Side-chain swaps in an antibody Fv designed against ZapA

The starting design is an antibody Fv modelled against a helical face of ZapA, a cell division protein, here from Thermodesulfobacteriota. Every structure and outcome below is a prediction, and none rests on a binding measurement.

Target sequence: MKRLTIRFFDIDYVIKTDAQEDYVQKIASFIEDKVREISKVESSIVVPRSFLLAMLKITDDYFRVEKDFEEFKDRAEERSNRLLQILESSLKENESFSSGDGTRREEFGTEELEDSFKHR

Starting design: VH: QVQLVQSGPEVKKPGTSMKISCKASGFIFSSYSIQWVRQARGQRLEWIGWIDPESGETNYAQKFQERVTITRDMSTSTAYMELSSLRSEDTAVYYCAAKRKRPSGFRYWGQGTLVTVSS VL: DIQMTQSPSSLSASVGDRVTITCRASQSVFSKLNWYQQKPGRAPKLLIYAAFRLASGVPSRFSGSGSGTDFTLTISSLQPEDFATYYCQQYSSNPSTFGQGTKLEIK

In silico complex, binder last:
Amino acid sequence: MKRLTIRFFDIDYVIKTDAQEDYVQKIASFIEDKVREISKVESSIVVPRSFLLAMLKITDDYFRVEKDFEEFKDRAEERSNRLLQILESSLKENESFSSGDGTRREEFGTEELEDSFKHR
Amino acid sequence: QVQLVQSGPEVKKPGTSMKISCKASGFIFSSYSIQWVRQARGQRLEWIGWIDPESGETNYAQKFQERVTITRDMSTSTAYMELSSLRSEDTAVYYCAAKRKRPSGFRYWGQGTLVTVSS
Amino acid sequence: DIQMTQSPSSLSASVGDRVTITCRASQSVFSKLNWYQQKPGRAPKLLIYAAFRLASGVPSRFSGSGSGTDFTLTISSLQPEDFATYYCQQYSSNPSTFGQGTKLEIK
């Protein structure tokens, strides 16, 4: 653990953390901005050191969960795309007779099912 | 493959309307807002508005409020933007983009549609 | 409307250089600022959201900092694929507005 000096509402605080100094300062500034969105704060605010540490920890936990959720969504979309590609290929093989223009649709066939499934 | 595919380029006369389609694939259409921006040659991006595909709610920049209509078709996962009373100043590349409700930022972008307004 | 002003308008740099681009808002946008990269003939690509948060799939050589009215995008070691135009965007107030762009060219 190392000692970092961070600035919060124009007051310096010394905290102990394993996190990168620039990241901790960015989180502190993010919290300042949230406070400013809620109320008009134009001067320094002194908060108990434990309140600042709690806010930093909660905000870091939020960003970790946000990142994990973004990665989960990316994986879910990737799997859905692979399933749709497999289904689309099977439907196009059954259609086989394109009139030569886009989508490989035939004058009749499964294009309504394929398009509906693909867009839903 | 996550894609937003836009309709092709258009050449329009002043006073007419144009309508651009934006077909989404590879993601859950209702989980994103669809954003519309434009960029004239050599100029900055300009936000036009958005639609929430699930509710159909729209929001437009005041500059475009009287001329723009954004719609969607859930069955085809397609958003549309129509701009009426076209002027030469509306000549630009028009983009659709998808934004997850969080985090903020336009994550997926269409390829752009050039609309040229000339007499 | 919130005016977004980028500096510089263009710059030349070599591969391996550290590059810094700034964006200034005409009033506080808090931390509600995105950065985008755009190559000629291509759509923009999201790099940074919430002033400092790296978008998924973006290399760690990109970083964002700042809050309120003054923001910075930094590329720690420039790569050949980084030559592009960069835009900031505020989403604090409607309408959302973009900076005029910063063109990064090969020296």
């Amino acid at each position: 653990m190392k000692r970092l000096t961070i600035r919060f509402f124009d007051i310096d605080y010394v905290i102990k953390t394993d996190a990168q100094e620039d990241y901790v300062q960015k989180i502190a500034s993010f919290i300042e901005d949230k406070v400013r969105e809620i109320s008009k704060v134009e001067s320094s605010i002194v908060v108990p050191r434990s309140f600042l540490l709690a806010m930093l920890k909660i905000t870091d936990d939020y960003f970790r969960v946000e990142k994990d959720f973004e990665e989960f969504k990316d994986r879910a979309e990737e799997r859905s795309n692979r399933l749709l590609q497999i289904l689309e290929s099977s439907l196009k093989e059954n259609e086989s007779f394109s009139s030569g223009d886009g989508t490989r649709r035939e004058e009749f066939g499964t294009e309504e099912l394929e398009d509906s499934f693909k867009h839903r | 493959q996550v894609q937003l595919v836009q309709s092709g380029p258009e050449v329009k006369k002043p006073g007419t309307s144009m309508k651009i389609s934006c077909k989404a694939s590879g993601f859950i259409f209702s989980s994103y807002s669809i954003q519309w921006v434009r960029q004239a040659r050599g100029q900055r991006l300009e936000w036009i508005g958005w639609i929430d595909p699930e509710s159909g709610e729209t929001n437009y920049a005041q500059k475009f409020q009287e001329r723009v209509t954004i719609t969607r078709d859930m069955s085809t996962s397609t958003a549309y933007m129509e701009l009426s009373s076209l002027r030469s100043e509306d000549t630009a590349v028009y983009y659709c983009a998808a934004k997850r409700k969080r985090p903020s930022g336009f994550r997926y972008w269409g390829q752009g549609t050039l609309v040229t307004v000339s007499s | 409307d919130i005016q977004m002003t980028q500096s510089p308008s263009s710059l030349s740099a070599s591969v391996g250089d550290r590059v810094t681009i700034t964006c200034r808002a005409s009033q506080s946008v808090f931390s509600k600022l995105n950065w985008y990269q755009q190559k000629p003939g291509r759509a923009p690509k999201l790099l940074i959201y919430a002033a400092f948060r790296l978008a998924s799939g973006v290399p760690s050589r990109f970083s964002g900092s700042g809050s309120g009215t003054d923001f910075t995008l930094t590329i720690s070691s420039l790569q050949p694929e980084d030559f592009a135009t960069y835009y900031c965007q505020q989403y604090s107030s409607n309408p959302s507005t973009f900076g005029q762009g910063t063109k990064l060219e090969i020296k």

Binder residues carry H: for the heavy chain or L: for the light chain, and target residues have no prefix. Numbering is sequential along each chain and follows no antibody scheme.

The heavy chain covers an acidic stretch of helix. In CDR-H3, H:R100 forms salt bridges with E70, D74 and E77, while H:F27 and H:Y32 of CDR-H1 meet E77. On the light chain, CDR-L1 lies over D33 and E37, and L:F52 of CDR-L2 nestles among Y23, K26, F30 and F63. Each round modifies the current lead, the best design so far, and is judged against it.

Round 1 swaps R to K at position H:107, which is predicted to be helpful. The arginine in this CDR-H3 position pairs with D74, whereas lysine pairs with both E70 and D74. Its compact charged tip may fit better between these acids, a helical turn apart. Although H:Q1 loses its backbone hydrogen bond to N81, the variant becomes the current lead.

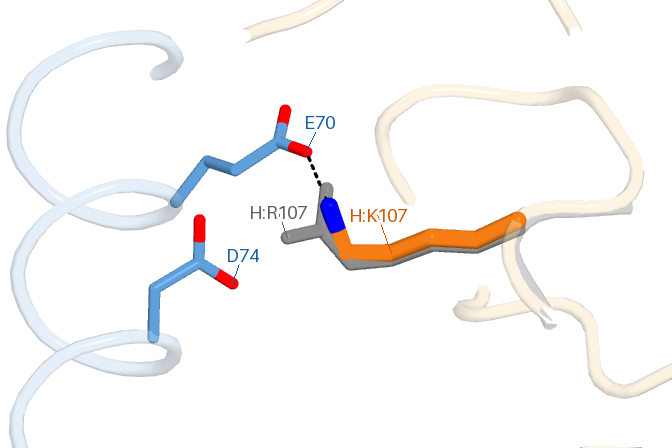
R to K at H:107 beside E70 and D74, with the old side chain gray, the new one orange and target residues blue. Each close-up shows one of several predicted models, with close polar atoms joined by dashes; only those that persist from model to model count as bonds in the text.

Round 2 swaps S to D at position H:31, and the calculation disfavors it. The CDR-H1 serine has no lasting contact with the target, while aspartate gains a salt bridge to K73, so the contacts do not explain the result. One possibility is that negative charge is costly near so acidic a surface. Serine stays.

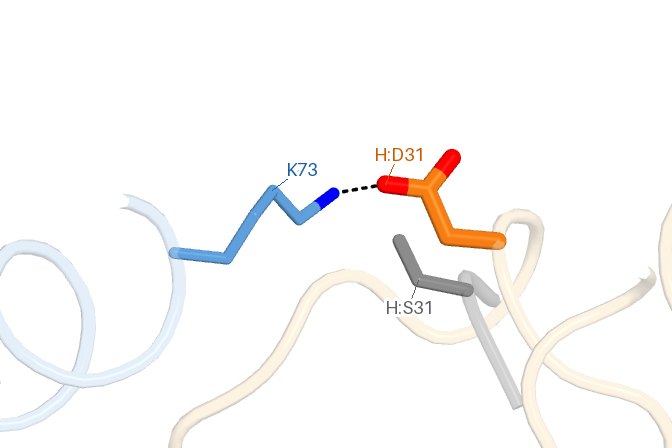
S to D at H:31, shown with K73.

Round 3 combines S to H at position L:31 with S to V at position L:56, a pair favored by the calculation. In CDR-L1, histidine keeps the serine's contact with F30 and hydrogen bond to D33, adding contact with S29 and a backbone hydrogen bond to D33. In CDR-L2, valine rests against E70 and E71, where serine only grazes E70 and D74. L:S67 also gains a hydrogen bond to S29. Both larger side chains plausibly fill spare room, though neither can be credited separately. Both enter the current lead.

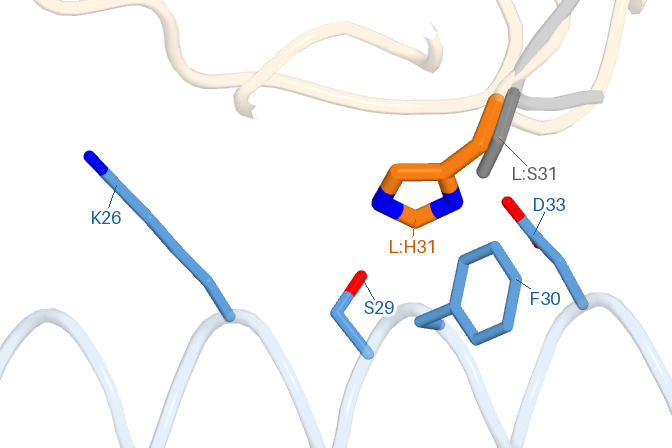
S to H at L:31 with K26, S29, F30 and D33, the old binder laid onto the new pose.

Round 4 swaps R to Y at position H:100 and F to W at position L:30, and the result is predicted to be very harmful. Tyrosine gives up the arginine's salt bridges to E70, D74 and E77 and only brushes F69 and K73. In CDR-L1, tryptophan keeps the phenylalanine's contacts with D33 and R36 but loses E37. The missing charge is a likely cause, although this round cannot separate the swaps. Neither is kept.

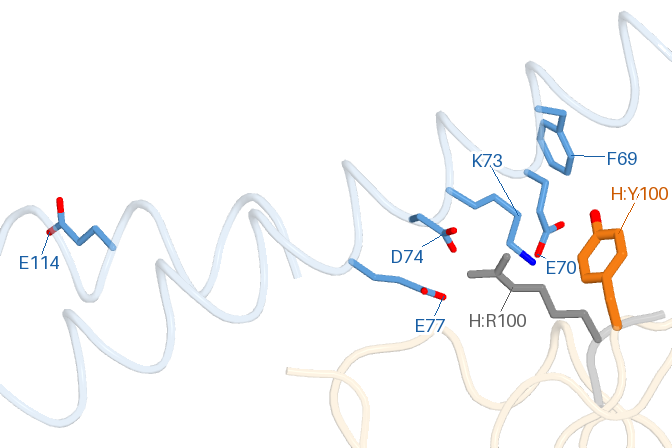
R to Y at H:100, shown with F69, E70, K73, D74 and E77.

Round 5, P to G at position H:103, is disfavored by the calculation. The CDR-H3 proline leans on E70, but glycine makes no stable contact, and neighboring H:R102 loses a backbone hydrogen bond to K73. Proline's ring restricts the backbone, so it may hold the loop in shape as well as supply contact surface. It remains in place.

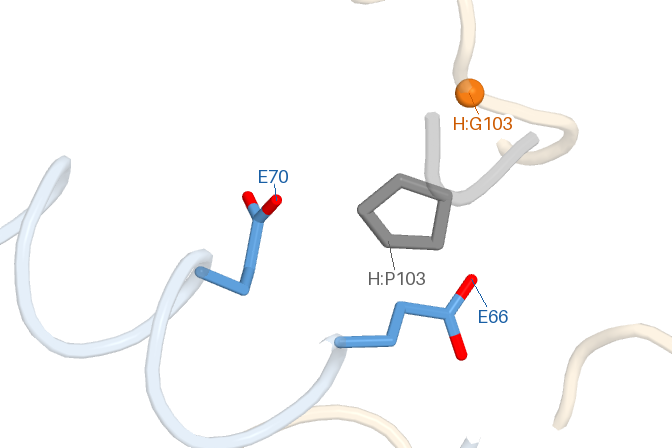
P to G at H:103, shown with E66 and E70.

Round 6 swaps R to E at position H:100, which the calculation strongly disfavors. The arginine's salt bridges vanish, and glutamate places a negative charge near E70, where repulsion is expected. H:R102 picks up salt bridges to E66 and E70, but these apparently cannot compensate. The current lead is unchanged.

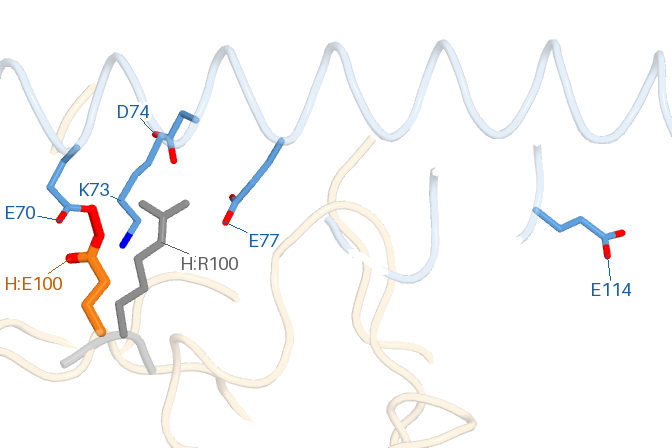
R to E at H:100, shown with E70, K73, D74 and E77.

Round 7 swaps F to I at position H:27 and I to F at position H:28, and together they are predicted to be helpful. Isoleucine at H:27 preserves the contact with E77. At H:28, where isoleucine has no persistent partner, phenylalanine lies against A76, E77, S80 and R120, and its backbone hydrogen bonds to E77. H:Y32 also settles against E77, while H:Y108 loses its hydrogen bond there. Moving the ring one place along CDR-H1 seems to cover more of the helix, though neither swap is tested alone. Both are carried forward.

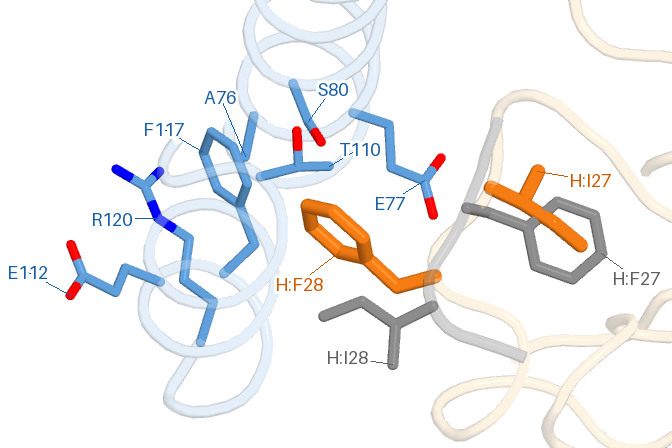
F to I at H:27 and I to F at H:28, with target residues including A76, E77, S80 and R120.

Round 8 pairs G to S at position H:26 with R to Y at position L:53 and is strongly disfavored by the calculation. In the current lead, the CDR-H1 glycine's backbone hydrogen bonds to N81, and the CDR-L2 arginine lies against F63. The variant cannot be placed reliably on the target, so there are no new contacts to explain the result. Both swaps are dropped.

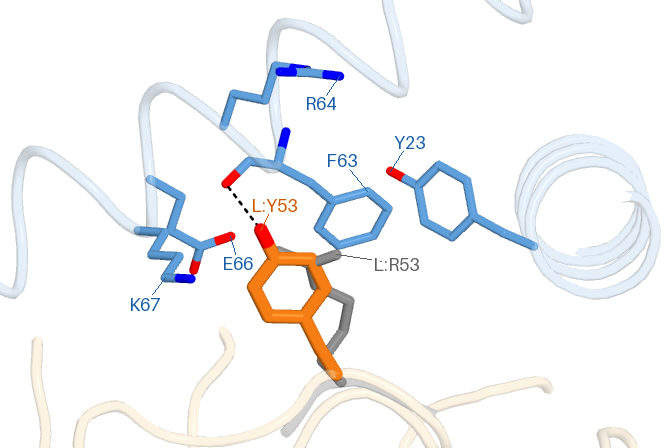
R to Y at L:53, shown with Y23, F63, R64, E66 and K67.

Round 9 swaps I to V at position H:27 and R to L at position H:100, a combination predicted to be very harmful. The isoleucine touches E77 and the arginine now pairs with D74 and E77, but the variant yields no trustworthy binding arrangement for comparison. Leucine cannot form salt bridges, which fits the earlier results at H:100, although valine may contribute too. The current lead stands.

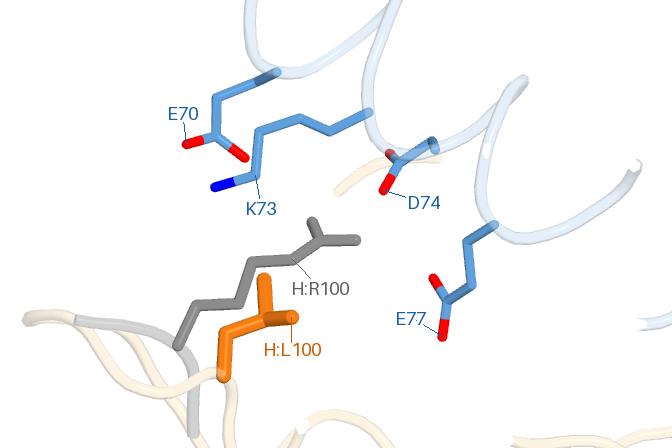
R to L at H:100, shown with E70, K73, D74 and E77.

Round 10 swaps R to I at position L:53 and V to R at position L:56, and the pair is predicted to be harmless, with no clear gain. Isoleucine keeps the contact with F63. At L:56, arginine trades valine's contact with E70 for contact with E71 and a salt bridge to D74, but sits near the positive R75. L:Y49 also stops resting against E66. Gains and losses may cancel, and the swaps are not adopted.

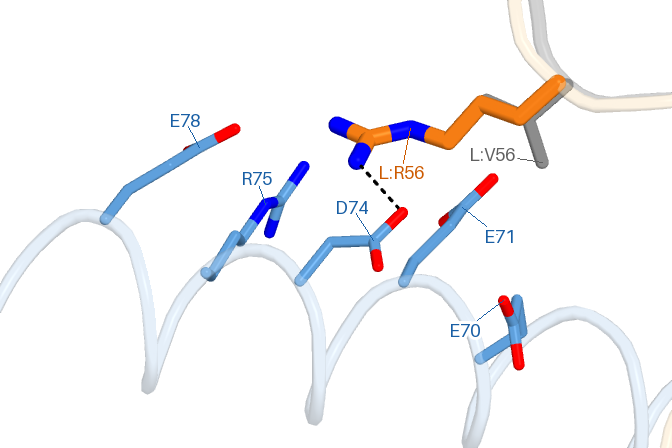
V to R at L:56, shown with E70, E71, D74, R75 and E78.

Round 11 swaps R to Y at position H:100 alone, and the calculation strongly disfavors it. Here tyrosine lies against E70 and K73 and hydrogen bonds to D74, but the salt bridges to D74 and E77 are gone. The H:R102 backbone bond to K73 and the H:P103 contact with E70 disappear too. Touching the acidic patch is apparently no substitute for complementing its charge, and arginine stays.

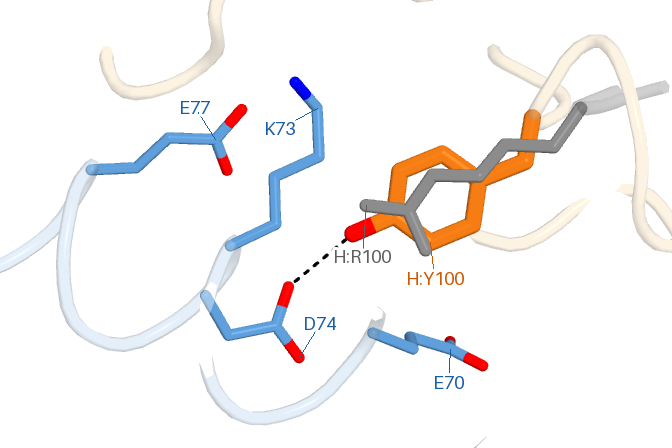
R to Y at H:100, shown with E70, K73, D74 and E77.

Round 12, with Y to L at position L:49 and R to T at position L:53, is predicted to be harmful. The framework tyrosine rests on E66 and hydrogen bonds to it, and the arginine reaches F63. Neither replacement keeps a steady contact, and L:F52 loses touch with Y23. The shorter side chains probably fail to span the gap, and both are discarded.

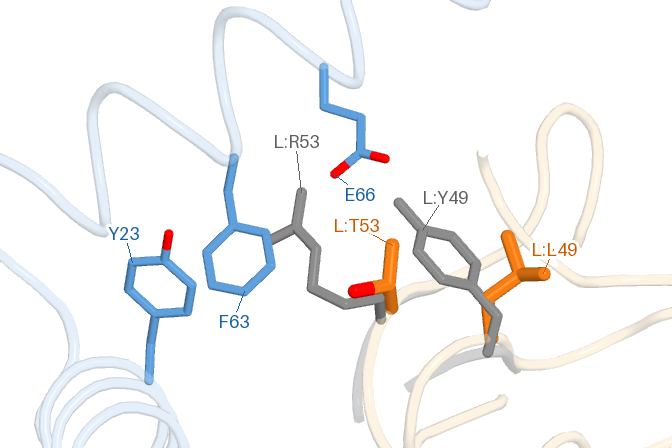
Y to L at L:49 and R to T at L:53, shown with Y23, F63 and E66.

Round 13 swaps F to W at position H:28 and Y to F at position H:32, which together are heavily disfavored by the calculation. Of the contacts at H:28, tryptophan retains only R120, perhaps because its larger ring fits poorly along the helix. Phenylalanine at H:32 still touches E77 but lacks the hydroxyl that hydrogen bonds to it. Either loss could matter, and neither swap is kept.

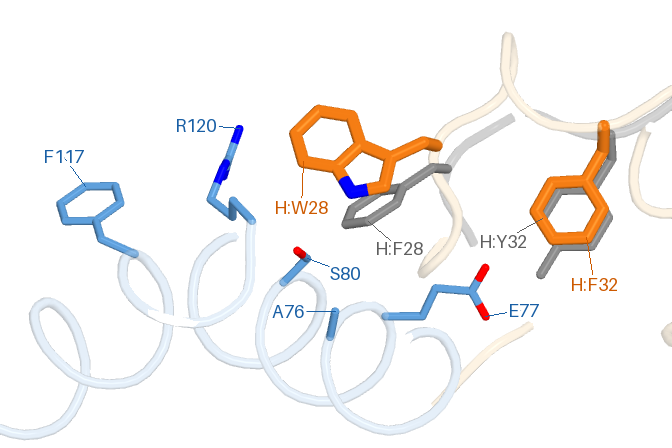
F to W at H:28 and Y to F at H:32, shown with A76, E77, S80, F117 and R120.

Round 14 combines I to L at position H:27 with K to F at position H:107 and is predicted to be very harmful. The isoleucine contacts E77 and the lysine bridges E70 and D74, while the variant's placement is too uncertain to interpret. Putting a nonpolar ring where a charge meets those acids is a plausible but unproven cause. The current lead is retained.

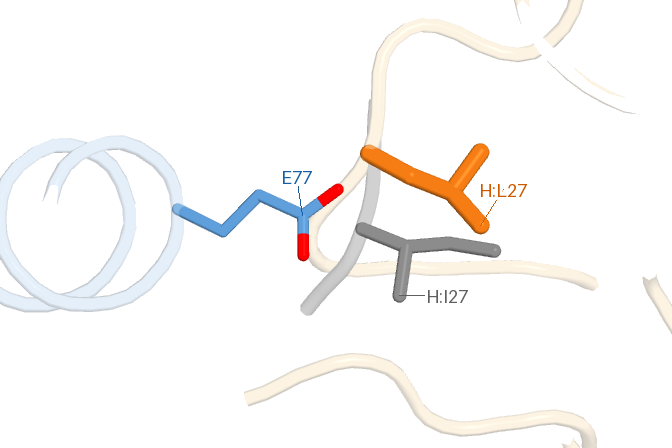
I to L at H:27 beside E77, the variant laid onto the earlier design's pose.

Round 15 swaps K to N at position L:32 and F to L at position L:52, and the calculation disfavors this by a wide margin. The swaps remove the CDR-L1 charge that pairs with E37 and the ring that sits among Y23, K26, F30 and F63. No dependable model of the complex emerges, so their separate costs are unknown. Both are set aside.

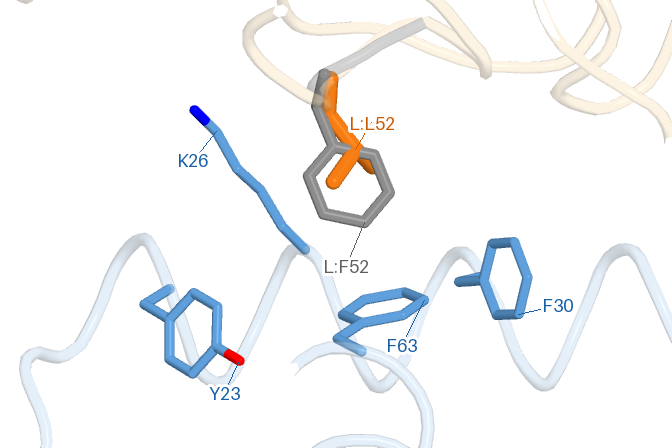
F to L at L:52, shown with Y23, K26, F30 and F63.

Round 16 swaps Y to M at position H:32 and P to A at position H:103, which is predicted to be very harmful. Methionine only skims E77, without tyrosine's hydrogen bond, and alanine loses proline's contact with E70, as glycine does. Nearby, H:I27 loses E77, and H:F28 loses A76 and its backbone bond to E77. This suggests a wider loosening of CDR-H1, though it cannot be assigned to either swap. Neither is carried forward.

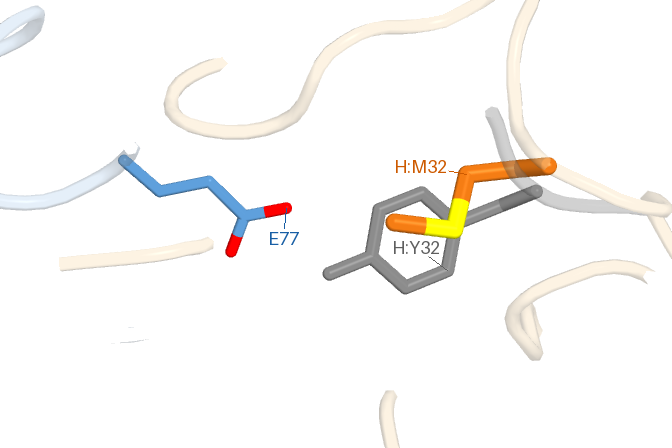
Y to M at H:32, shown with E77.

The best design overall is the lead from round 7, which the calculation strongly favors over the start. It carries R to K at H:107, S to H at L:31, S to V at L:56, F to I at H:27 and I to F at H:28, and its interface is predicted with confidence.

Final design: VH: QVQLVQSGPEVKKPGTSMKISCKASGIFFSSYSIQWVRQARGQRLEWIGWIDPESGETNYAQKFQERVTITRDMSTSTAYMELSSLRSEDTAVYYCAAKRKRPSGFKYWGQGTLVTVSS VL: DIQMTQSPSSLSASVGDRVTITCRASQSVFHKLNWYQQKPGRAPKLLIYAAFRLAVGVPSRFSGSGSGTDFTLTISSLQPEDFATYYCQQYSSNPSTFGQGTKLEIK

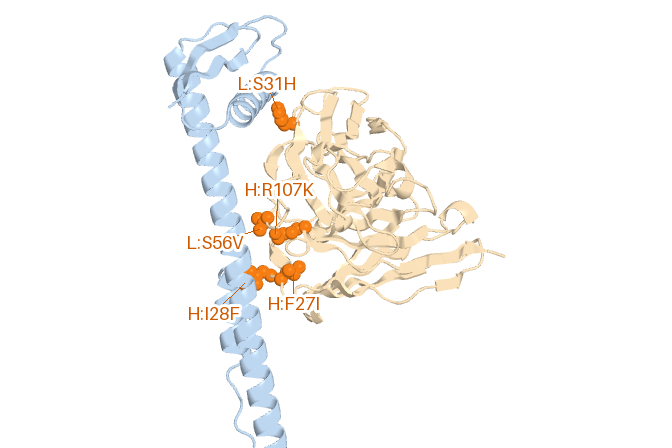
The whole final complex, with the target pale blue, the binder pale orange and side chains that differ from the start as orange spheres.

Against this target, the predictions favor positive charge facing E70, D74 and E77, supplied by arginine at H:100 and lysine at H:107, with proline at H:103 resting against E70. Single swaps support these choices. Paired swaps, which are less decisive about individual positions, favor isoleucine at H:27, phenylalanine at H:28 and a hydrogen-bonding tyrosine at H:32 around E77. On the light chain they favor histidine at L:31 by D33, lysine at L:32 by E37, tyrosine at L:49 by E66 and phenylalanine at L:52 in the aromatic patch. L:53 and L:56 appear more tolerant, accepting at least one alternative pair that keeps contact with the target.

The predictions argue against a neutral or acidic residue at H:100, aspartate at H:31, a small replacement for the proline at H:103, and shortening L:49 and L:53 until they lose contact. They also counsel caution with exchanges between aromatic residues in CDR-H1, and show that a new salt bridge does not by itself make a better design.